# A CoA-binding domain-containing protein from Sulfolobales: questions on binder design

Target, a CoA-binding domain-containing protein from Sulfolobales (possibly one domain of it): MSSEDELIKYILENYKNIATIGFSKDPSKPAHQVPKFLISKGYNVYPVNPSADEILGRKSYKSLLEIPDKIDVVEVFRPSSEVPKIVDEVLERVKQKGDVKVIWLQEGIRNDEAAEKARKAGLIVIQDRCMYKEYMKKIGRVENPPPVSKIE

Starting binder, the first parent: QDMSFRDLFALLQLELQDMLEAAEEAGEEDAERAREVRFMLRMLRDFMRNEEEEEDDAYARRELERVRREIARIRRRLRQQ

Folding the sequences together gives this model.
Amino acid sequence: MSSEDELIKYILENYKNIATIGFSKDPSKPAHQVPKFLISKGYNVYPVNPSADEILGRKSYKSLLEIPDKIDVVEVFRPSSEVPKIVDEVLERVKQKGDVKVIWLQEGIRNDEAAEKARKAGLIVIQDRCMYKEYMKKIGRVENPPPVSKIE
Amino acid sequence: QDMSFRDLFALLQLELQDMLEAAEEAGEEDAERAREVRFMLRMLRDFMRNEEEEEDDAYARRELERVRREIARIRRRLRQQ
């Protein structure tokens, strides 16, 4: 098992409080399906979506900074071009509350410059990886999990 | 090269941070272990800052593996209590 595999497994096993930036109300999108999957596995998921008041019975926050609860992982379902702004917001939250250890950019989302900024500030950044697929591979021991569209 | 030093460093950093949090929650005996973990975390962070500047991969790998062994020793002691 590679160091990346060990790191990902450690994160998924040990960090349960997830803020999902870009949590979609549309059940047909991965940005809805993946966080719903995580909820079903016992993760505490906090939606961050300024366009919604509530998603899956959970209060949707207008920003990461408004979540009063401890956050371990910031899961990102926003375009790569928005990642620098999101990193700045996470760094501000670290300054204000002293939490957040991981920024997880979902599949198809990558911004190497922003990731390096976060890493230099002491955060762990996972890029271009689906949390559902990694959970199934590392925790569920399913090497070829079904596509996200089949999670329900 | 075959394994990202960044990922190994990240893993060790998370493990030490979590050990520190657990030690602080557990009380007086764990306060001494918290001091040890804080020291290791500080050394790891300082080492990685210097390593990015010096680019000696073989040395970096040996030191990170040493930190990994120390983490395992601390965990074994925690289990024996």

The structures and the changes in binding described here are a computational model's predictions; none of them has been observed in an experiment.

## 1. Ser4, Arg6 and Leu14

Q: Three residues on the binder's first helix change together: Ser4 to Ala, Arg6 to Tyr and Leu14 to Gly. What happens to predicted affinity?

A: It falls sharply, so the parent stays. In the parent, Arg6 forms a salt bridge with the target's Glu116, while Leu14 packs against the target's Tyr10, Tyr15, Lys101 and Ile124; Ser4 only grazes the target's Ser3. The model finds no reliable placement for the variant, so its new contacts cannot be read. Glycine has no side chain to replace leucine's packing, which may contribute, but the three swaps are not separated.

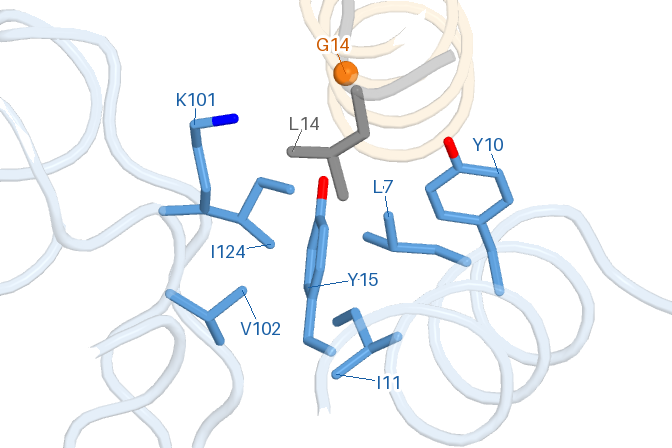
Close-up of the Leu14 to Gly swap, with the old side chain gray, the new one orange and the target's Leu7, Tyr10, Ile11, Tyr15, Lys101, Val102 and Ile124 blue. In every panel, a dashed line is a polar contact in that particular model; the text goes by what most predictions agree on, which may be fewer bonds.

## 2. Met3

Q: Near the start of the first helix, the binder's Met3 packs against the target's Ser3. What does a single swap, Met3 to His, do?

A: It is predicted to be beneficial, and the variant becomes the parent. The contacts do not explain why. His3 keeps no lasting contact with the target, and elsewhere the binder's Gln13 loses its side-chain hydrogen bond to the backbone of the target's Gly122. The packing of Met3 on Ser3, at least, seems dispensable.

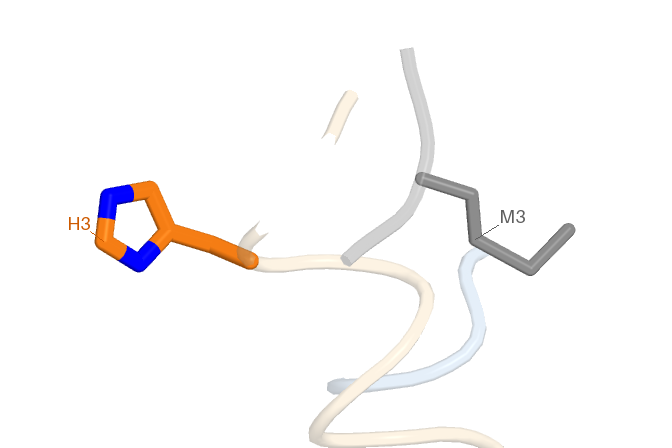
Close-up of the Met3 to His swap, with the old binder laid onto the new pose and no target residue close enough to be drawn.

## 3. Ser4, Asp7 and Leu14

Q: Now Ser4 to Ala, Asp7 to Ser and Leu14 to Ala arrive together on the first helix. Is this variant helpful, harmless or harmful?

A: Harmful, by a large margin in the prediction, and the parent is kept. Before the swaps, Asp7 packs against the target's Ser3, Glu4 and Leu7, with its negative charge uncomfortably near that of Glu4. Leu14 covers Tyr10, Tyr15, Lys101 and Ile124 of the target. No dependable pose emerges for the variant. Both Ser7 and Ala14 are smaller than what they replace, so lost packing is a plausible cause, though the blame cannot be divided.

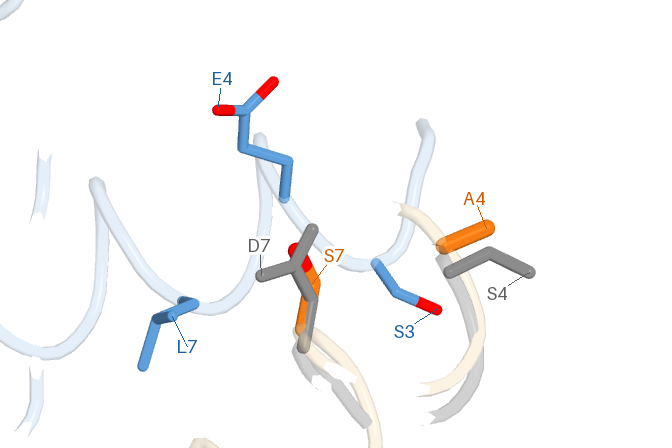
Close-up of the Asp7 to Ser and Ser4 to Ala swaps, with the variant laid onto the earlier design's pose and the target's Ser3, Glu4 and Leu7 drawn.

## 4. Ser4 and Asp7

Q: What if Ser4 to Ala is paired instead with Asp7 to Asn, and Leu14 is left alone?

A: Predicted affinity rises, and this pair is carried forward in the new parent. Asn7 still packs against the target's Ser3, Glu4 and Leu7, but without a negative charge beside Glu4. That relief of repulsion probably helps. Ala4's backbone now hydrogen-bonds to the target's Ser3. Elsewhere, Gln13 regains its bond to the backbone of Gly122, and the binder's Glu21 gains a salt bridge with the target's Lys70. The pair shares the credit, since neither swap is tested alone.

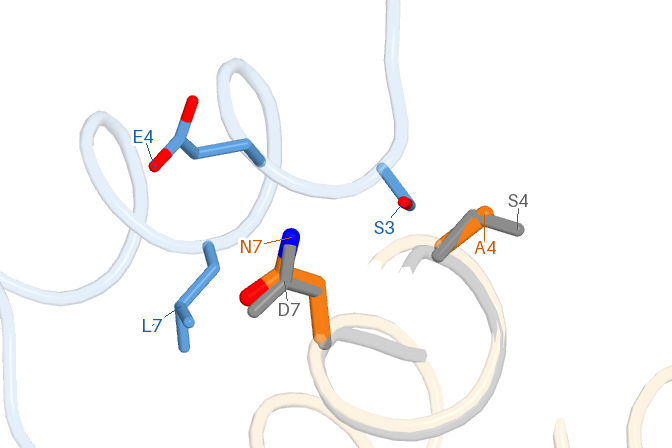
Close-up of the Asp7 to Asn and Ser4 to Ala swaps, with the target's Ser3, Glu4 and Leu7 drawn.

## 5. Gly27

Q: Gly27 lies in a loop of the binder, with no lasting contact to the target. Does Gly27 to Glu matter?

A: Yes: it is predicted to be deleterious, and the parent stands. Glu27 does not touch the target either, so the contacts offer no explanation. One possibility is that the loop relies on glycine's unusual flexibility.

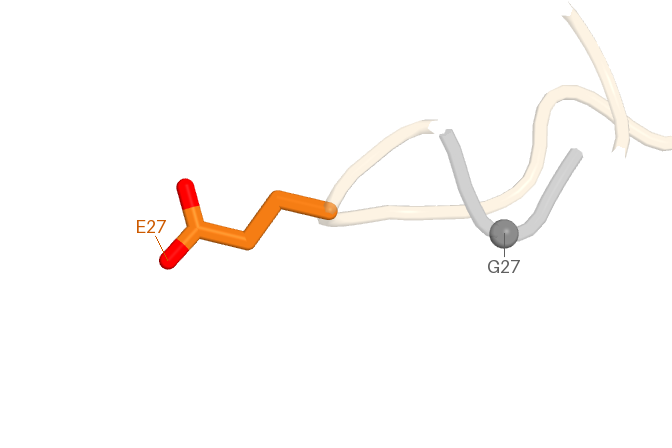
Close-up of the Gly27 to Glu swap, with the old binder laid onto the new pose and no target residue close enough to be drawn.

## 6. Leu14 alone

Q: Leu14 to Ala is now the only swap. How does the variant compare with the parent?

A: Predicted affinity falls, and the swap is not kept. In this parent, Leu14 packs against the target's Tyr10, Ile11, Tyr15, Lys101 and Ile124; Ala14 reaches only Tyr10. Nearby, the binder's Ala10 loses its packing on Ile124, Gln13 its bond to Gly122, and Glu21 its salt bridge with Lys70. The likely reason is size: alanine covers less of this surface than leucine does.

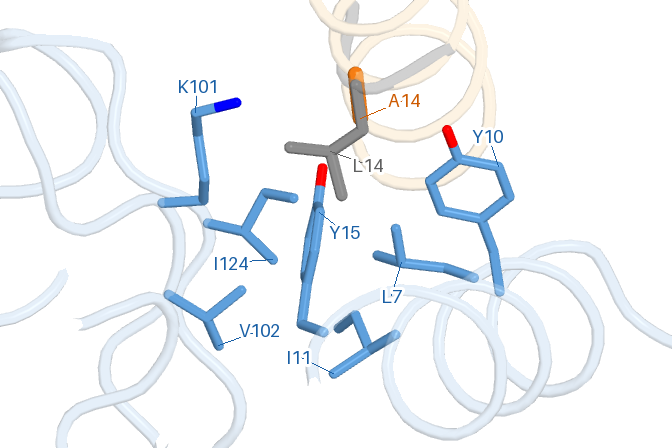
Close-up of the Leu14 to Ala swap, with the target's Leu7, Tyr10, Ile11, Tyr15, Lys101, Val102 and Ile124 drawn.

## 7. His3

Q: Position 3 on the first helix now holds histidine. Would a longer, positively charged side chain do more, as in His3 to Arg?

A: The swap is predicted to be neutral, and the parent keeps its histidine. Neither residue makes a lasting contact with the target, which fits the lack of any clear effect.

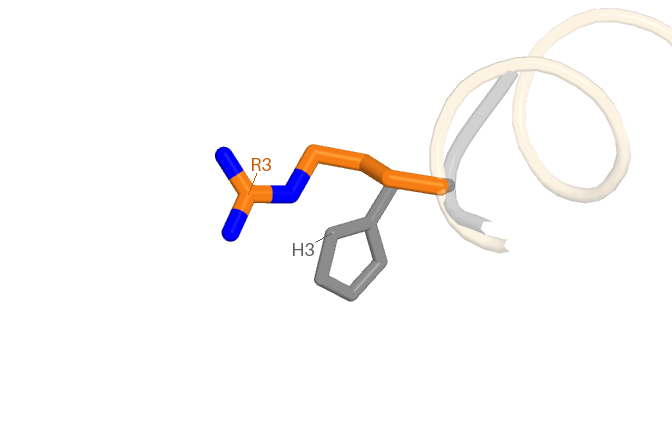
Close-up of the His3 to Arg swap, with no target residue close enough to be drawn.

## 8. Ala10

Q: Ala10, on the first helix, packs against the target's Leu7 and Ile124. Can it become lysine?

A: Ala10 to Lys is predicted to be strongly deleterious, so the parent is unchanged. Lys10 still packs on Ile124 but loses Leu7. The binder's Arg6 also stops packing on the target's Arg119, and Gln13 loses its bond to the backbone of Gly122. A long, charged side chain probably fits poorly where a small, nonpolar one sat against two greasy residues.

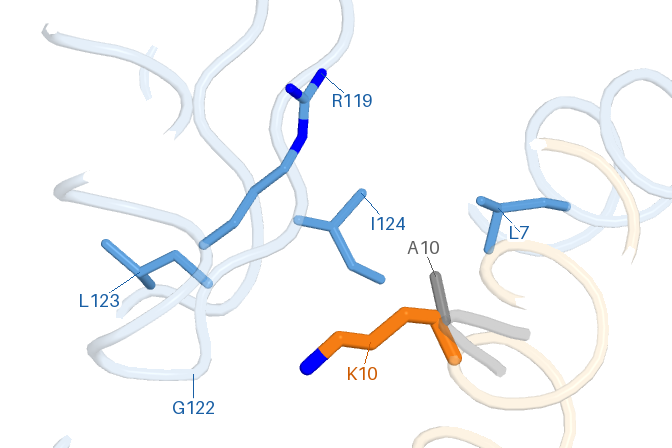
Close-up of the Ala10 to Lys swap, with the target's Leu7, Arg119, Gly122, Leu123 and Ile124 drawn.

## 9. Leu8, Phe9 and Arg68

Q: Leu8 to Met and Phe9 to Tyr on the first helix join Arg68 to Lys on the third. What does the trio do?

A: It is predicted to be harmless but no improvement, so the parent remains. Position 8 only skims the target's Ser3 before and after, and position 9 touches nothing on the target. The visible change is at position 68, where arginine's salt bridge with the target's Glu6 disappears and Lys68 makes no lasting contact. That bridge may be worth little here, unless another swap offsets its loss.

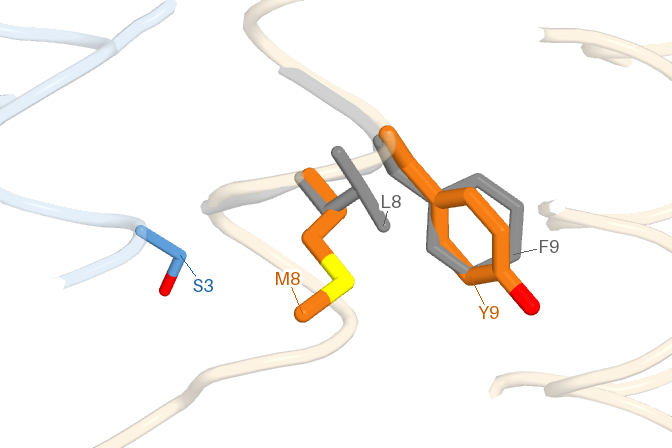
Close-up of the Leu8 to Met and Phe9 to Tyr swaps, with the target's Ser3 drawn.

## 10. Asn7, Ala10 and Leu14

Q: Three first-helix contact residues change at once: Asn7 to Ser, Ala10 to Asp and Leu14 to Ala. Does the interface tolerate it?

A: Predicted affinity drops steeply, and the parent holds. Asn7 had packed on the target's Ser3, Glu4 and Leu7, Ala10 on Leu7 and Ile124, and Leu14 on Tyr10, Ile11, Tyr15, Lys101 and Ile124. The model gives the variant no trustworthy position. Placing aspartate's charge against Leu7 and Ile124 is a likely problem, in keeping with the lysine result at position 10, but the shares of the three swaps stay unknown.

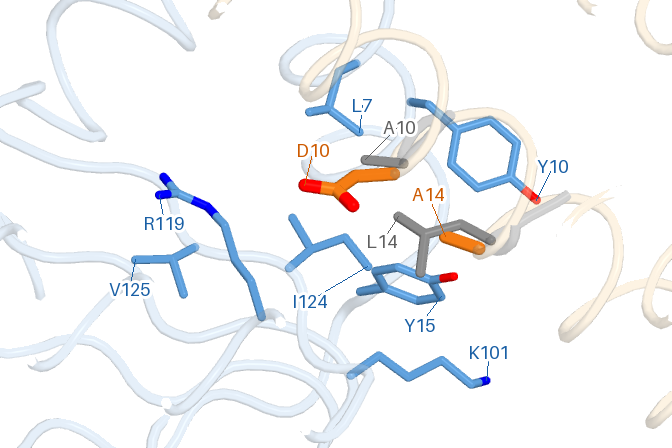
Close-up of the Leu14 to Ala and Ala10 to Asp swaps, with the variant laid onto the earlier design's pose and the target's Leu7, Tyr10, Tyr15, Lys101, Arg119, Ile124 and Val125 drawn.

## 11. Phe5, Glu15 and Ala60

Q: Phe5 to Val and Glu15 to Met fall on the first helix, Ala60 to Ile on the third. Only position 15 touches the target. What is the result?

A: The trio is predicted to be helpful and becomes the new parent. Met15 packs on the target's Tyr10, as Glu15 did; a nonpolar side chain may suit that aromatic ring better than a charged one. Yet Arg6 loses its salt bridge with Glu116, and Gln13 its bond to Gly122. Positions 5 and 60 make no lasting contact before or after, and their part in the gain cannot be separated.

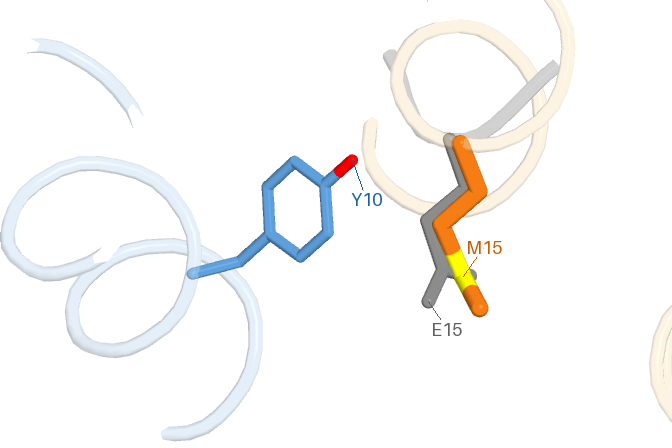
Close-up of the Glu15 to Met swap, with the target's Tyr10 drawn.

## 12. Arg6 and Asn7

Q: Arg6 now packs on the target's Arg119, despite their like charges. What follows from Arg6 to Ile together with Asn7 to Asp?

A: Predicted affinity falls, and neither swap is kept. Ile6 makes no lasting contact. Asp7 still packs on the target's Ser3 and Glu4 but loses Leu7, and Ala4's backbone bond to Ser3 goes too. The negative charge back beside Glu4 is a probable cost, though the loss of Arg6 may also count.

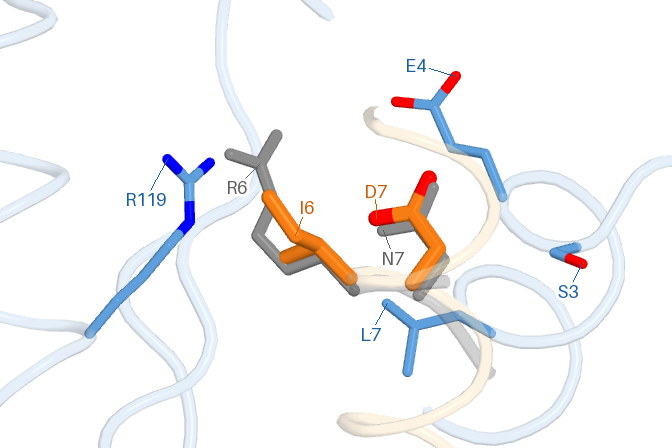
Close-up of the Asn7 to Asp and Arg6 to Ile swaps, with the target's Ser3, Glu4, Leu7 and Arg119 drawn.

## 13. Glu36

Q: Glu36 sits on the second helix, away from the target. Does reversing its charge, Glu36 to Arg, register?

A: Hardly: the swap is predicted to be neutral, and the parent carries on unchanged. Neither side chain has a lasting contact with the target, consistent with the flat result.

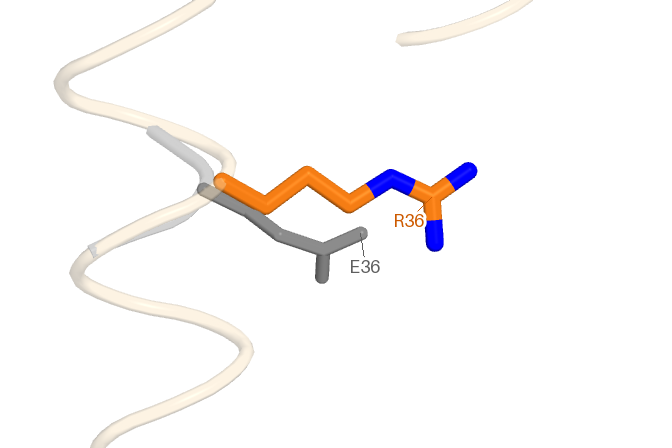
Close-up of the Glu36 to Arg swap, with no target residue close enough to be drawn.

## 14. Gln13 and Arg75

Q: Gln13 to Phe on the first helix is paired with Arg75 to Lys on the third. Does aromatic bulk at position 13 pay off?

A: Not detectably. The pair is predicted to be harmless, without a gain, and the parent is retained. Gln13 had only a light touch on the target's Gly122, and Phe13 does no more. Arg75's faint contact with the target's Tyr10 vanishes with lysine. So little contact changes that a small effect is unsurprising.

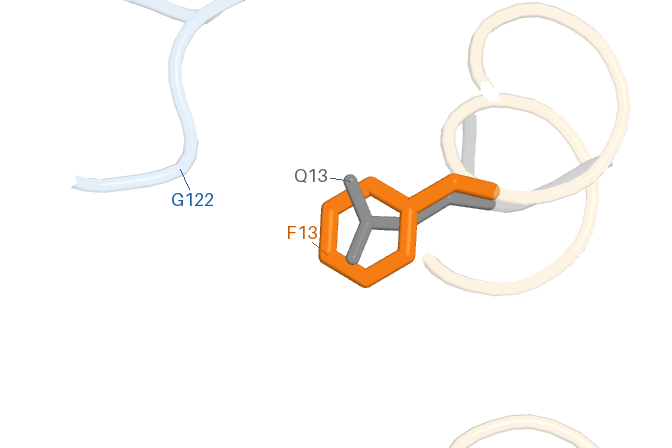
Close-up of the Gln13 to Phe swap, with the target's Gly122 drawn.

## 15. Met15, Asp18 and Arg75

Q: Met15 to Tyr and Asp18 to Ser on the first helix come with Arg75 to Glu on the third. What becomes of the design?

A: The combination is predicted to be severely harmful, and the parent survives. Asp18 had been busy: hydrogen bonds to the target's Tyr10 and Tyr15, packing on Tyr15, and a salt bridge with Lys101. Met15 had packed on Tyr10, which Arg75 merely brushed. The variant has no dependable pose to inspect. Serine cannot supply the negative charge that pairs with Lys101, a plausible cause, but the trio is not separated.

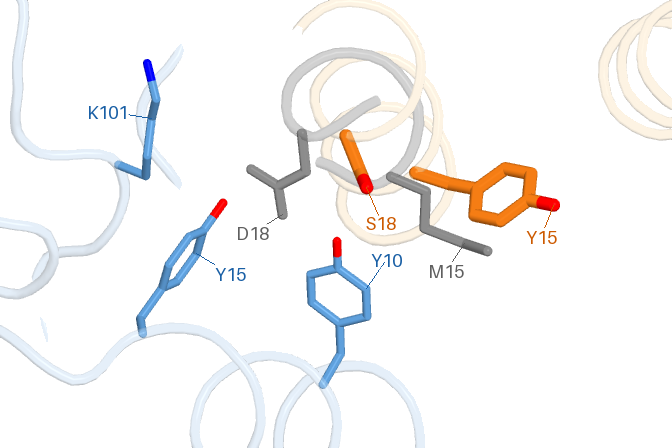
Close-up of the Asp18 to Ser and Met15 to Tyr swaps, with the target's Tyr10, Tyr15 and Lys101 drawn.

## 16. Met15 and Gln17

Q: Met15 to Tyr returns, this time beside Gln17 to Lys, also on the first helix. Does it fare differently?

A: Yes, this pair is predicted to be neutral; the parent stays. Tyr15 packs on the target's Tyr10 just as Met15 does, so an aromatic side chain seems acceptable there. Lys17 trades a slight touch on the target's Lys101 for a side-chain hydrogen bond to the backbone of Gly122, with no evident net benefit. Tyrosine at 15 therefore looks less likely to have caused the previous collapse by itself.

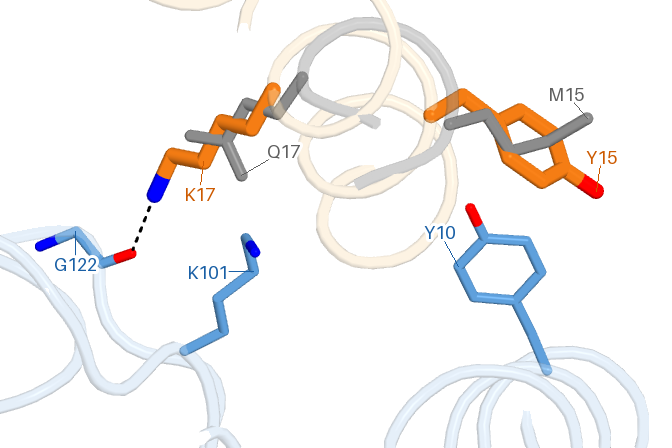
Close-up of the Met15 to Tyr and Gln17 to Lys swaps, with the target's Tyr10, Lys101 and Gly122 drawn.

## 17. Phe9, Leu14 and Phe39

Q: Phe9 to Tyr and Leu14 to Ala on the first helix combine with Phe39 to Arg on the second. What is the prediction now?

A: Predicted affinity rises, and the variant replaces the parent. The contacts do not show why. Leu14 had packed on the target's Tyr10, Lys101 and Ile124, whereas Ala14 keeps only Tyr10. Positions 9 and 39 have no lasting contact before or after. Ala14 lowered predicted affinity when tested alone in an earlier parent, so its effect may depend on the residues around it, or its partners may outweigh its cost.

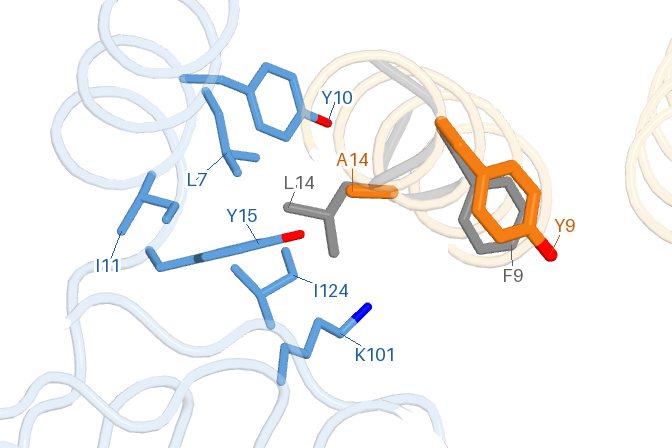
Close-up of the Leu14 to Ala and Phe9 to Tyr swaps, with the target's Leu7, Tyr10, Ile11, Tyr15, Lys101 and Ile124 drawn.

## What this target wants from a binder

This last variant is the best design overall, with predicted affinity far above the start: QDHAVRNLYALLQAMLQDMLEAAEEAGEEDAERAREVRRMLRMLRDFMRNEEEEEDDAYIRRELERVRREIARIRRRLRQQ

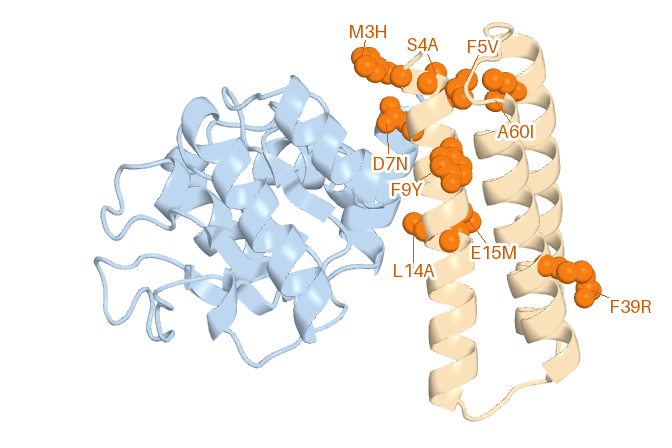
The whole final complex, with the target pale blue, the binder pale orange and the side chains that differ from the start shown as orange spheres.

The predictions favor a binder whose first helix carries most of the interface. Position 10 calls for a small, nonpolar side chain against the target's Leu7: lysine alone is heavily penalized, and aspartate appears only in a failed trio. Position 7 favors asparagine, which packs near Glu4 without adding negative charge; aspartate and serine fare worse there, though always in company. At position 15, methionine or tyrosine can pack on Tyr10.

Asp18 and Glu21 offer negative charge to Lys101. Keeping the acid at 18 is prudent, although its loss was tested only alongside other swaps. Arg6 is also worth keeping, with the same doubt. The salt bridge from Arg68 to Glu6 seems optional.

Position 14 resists a simple rule: leucine covers more of the target, yet alanine sits in the best design. Position 3 tolerates histidine or arginine, and position 13 glutamine or phenylalanine. Away from the interface, Gly27 is best left alone. Above all, avoid charge against the greasy patch at Leu7 and Ile124, and negative charge beside Glu4.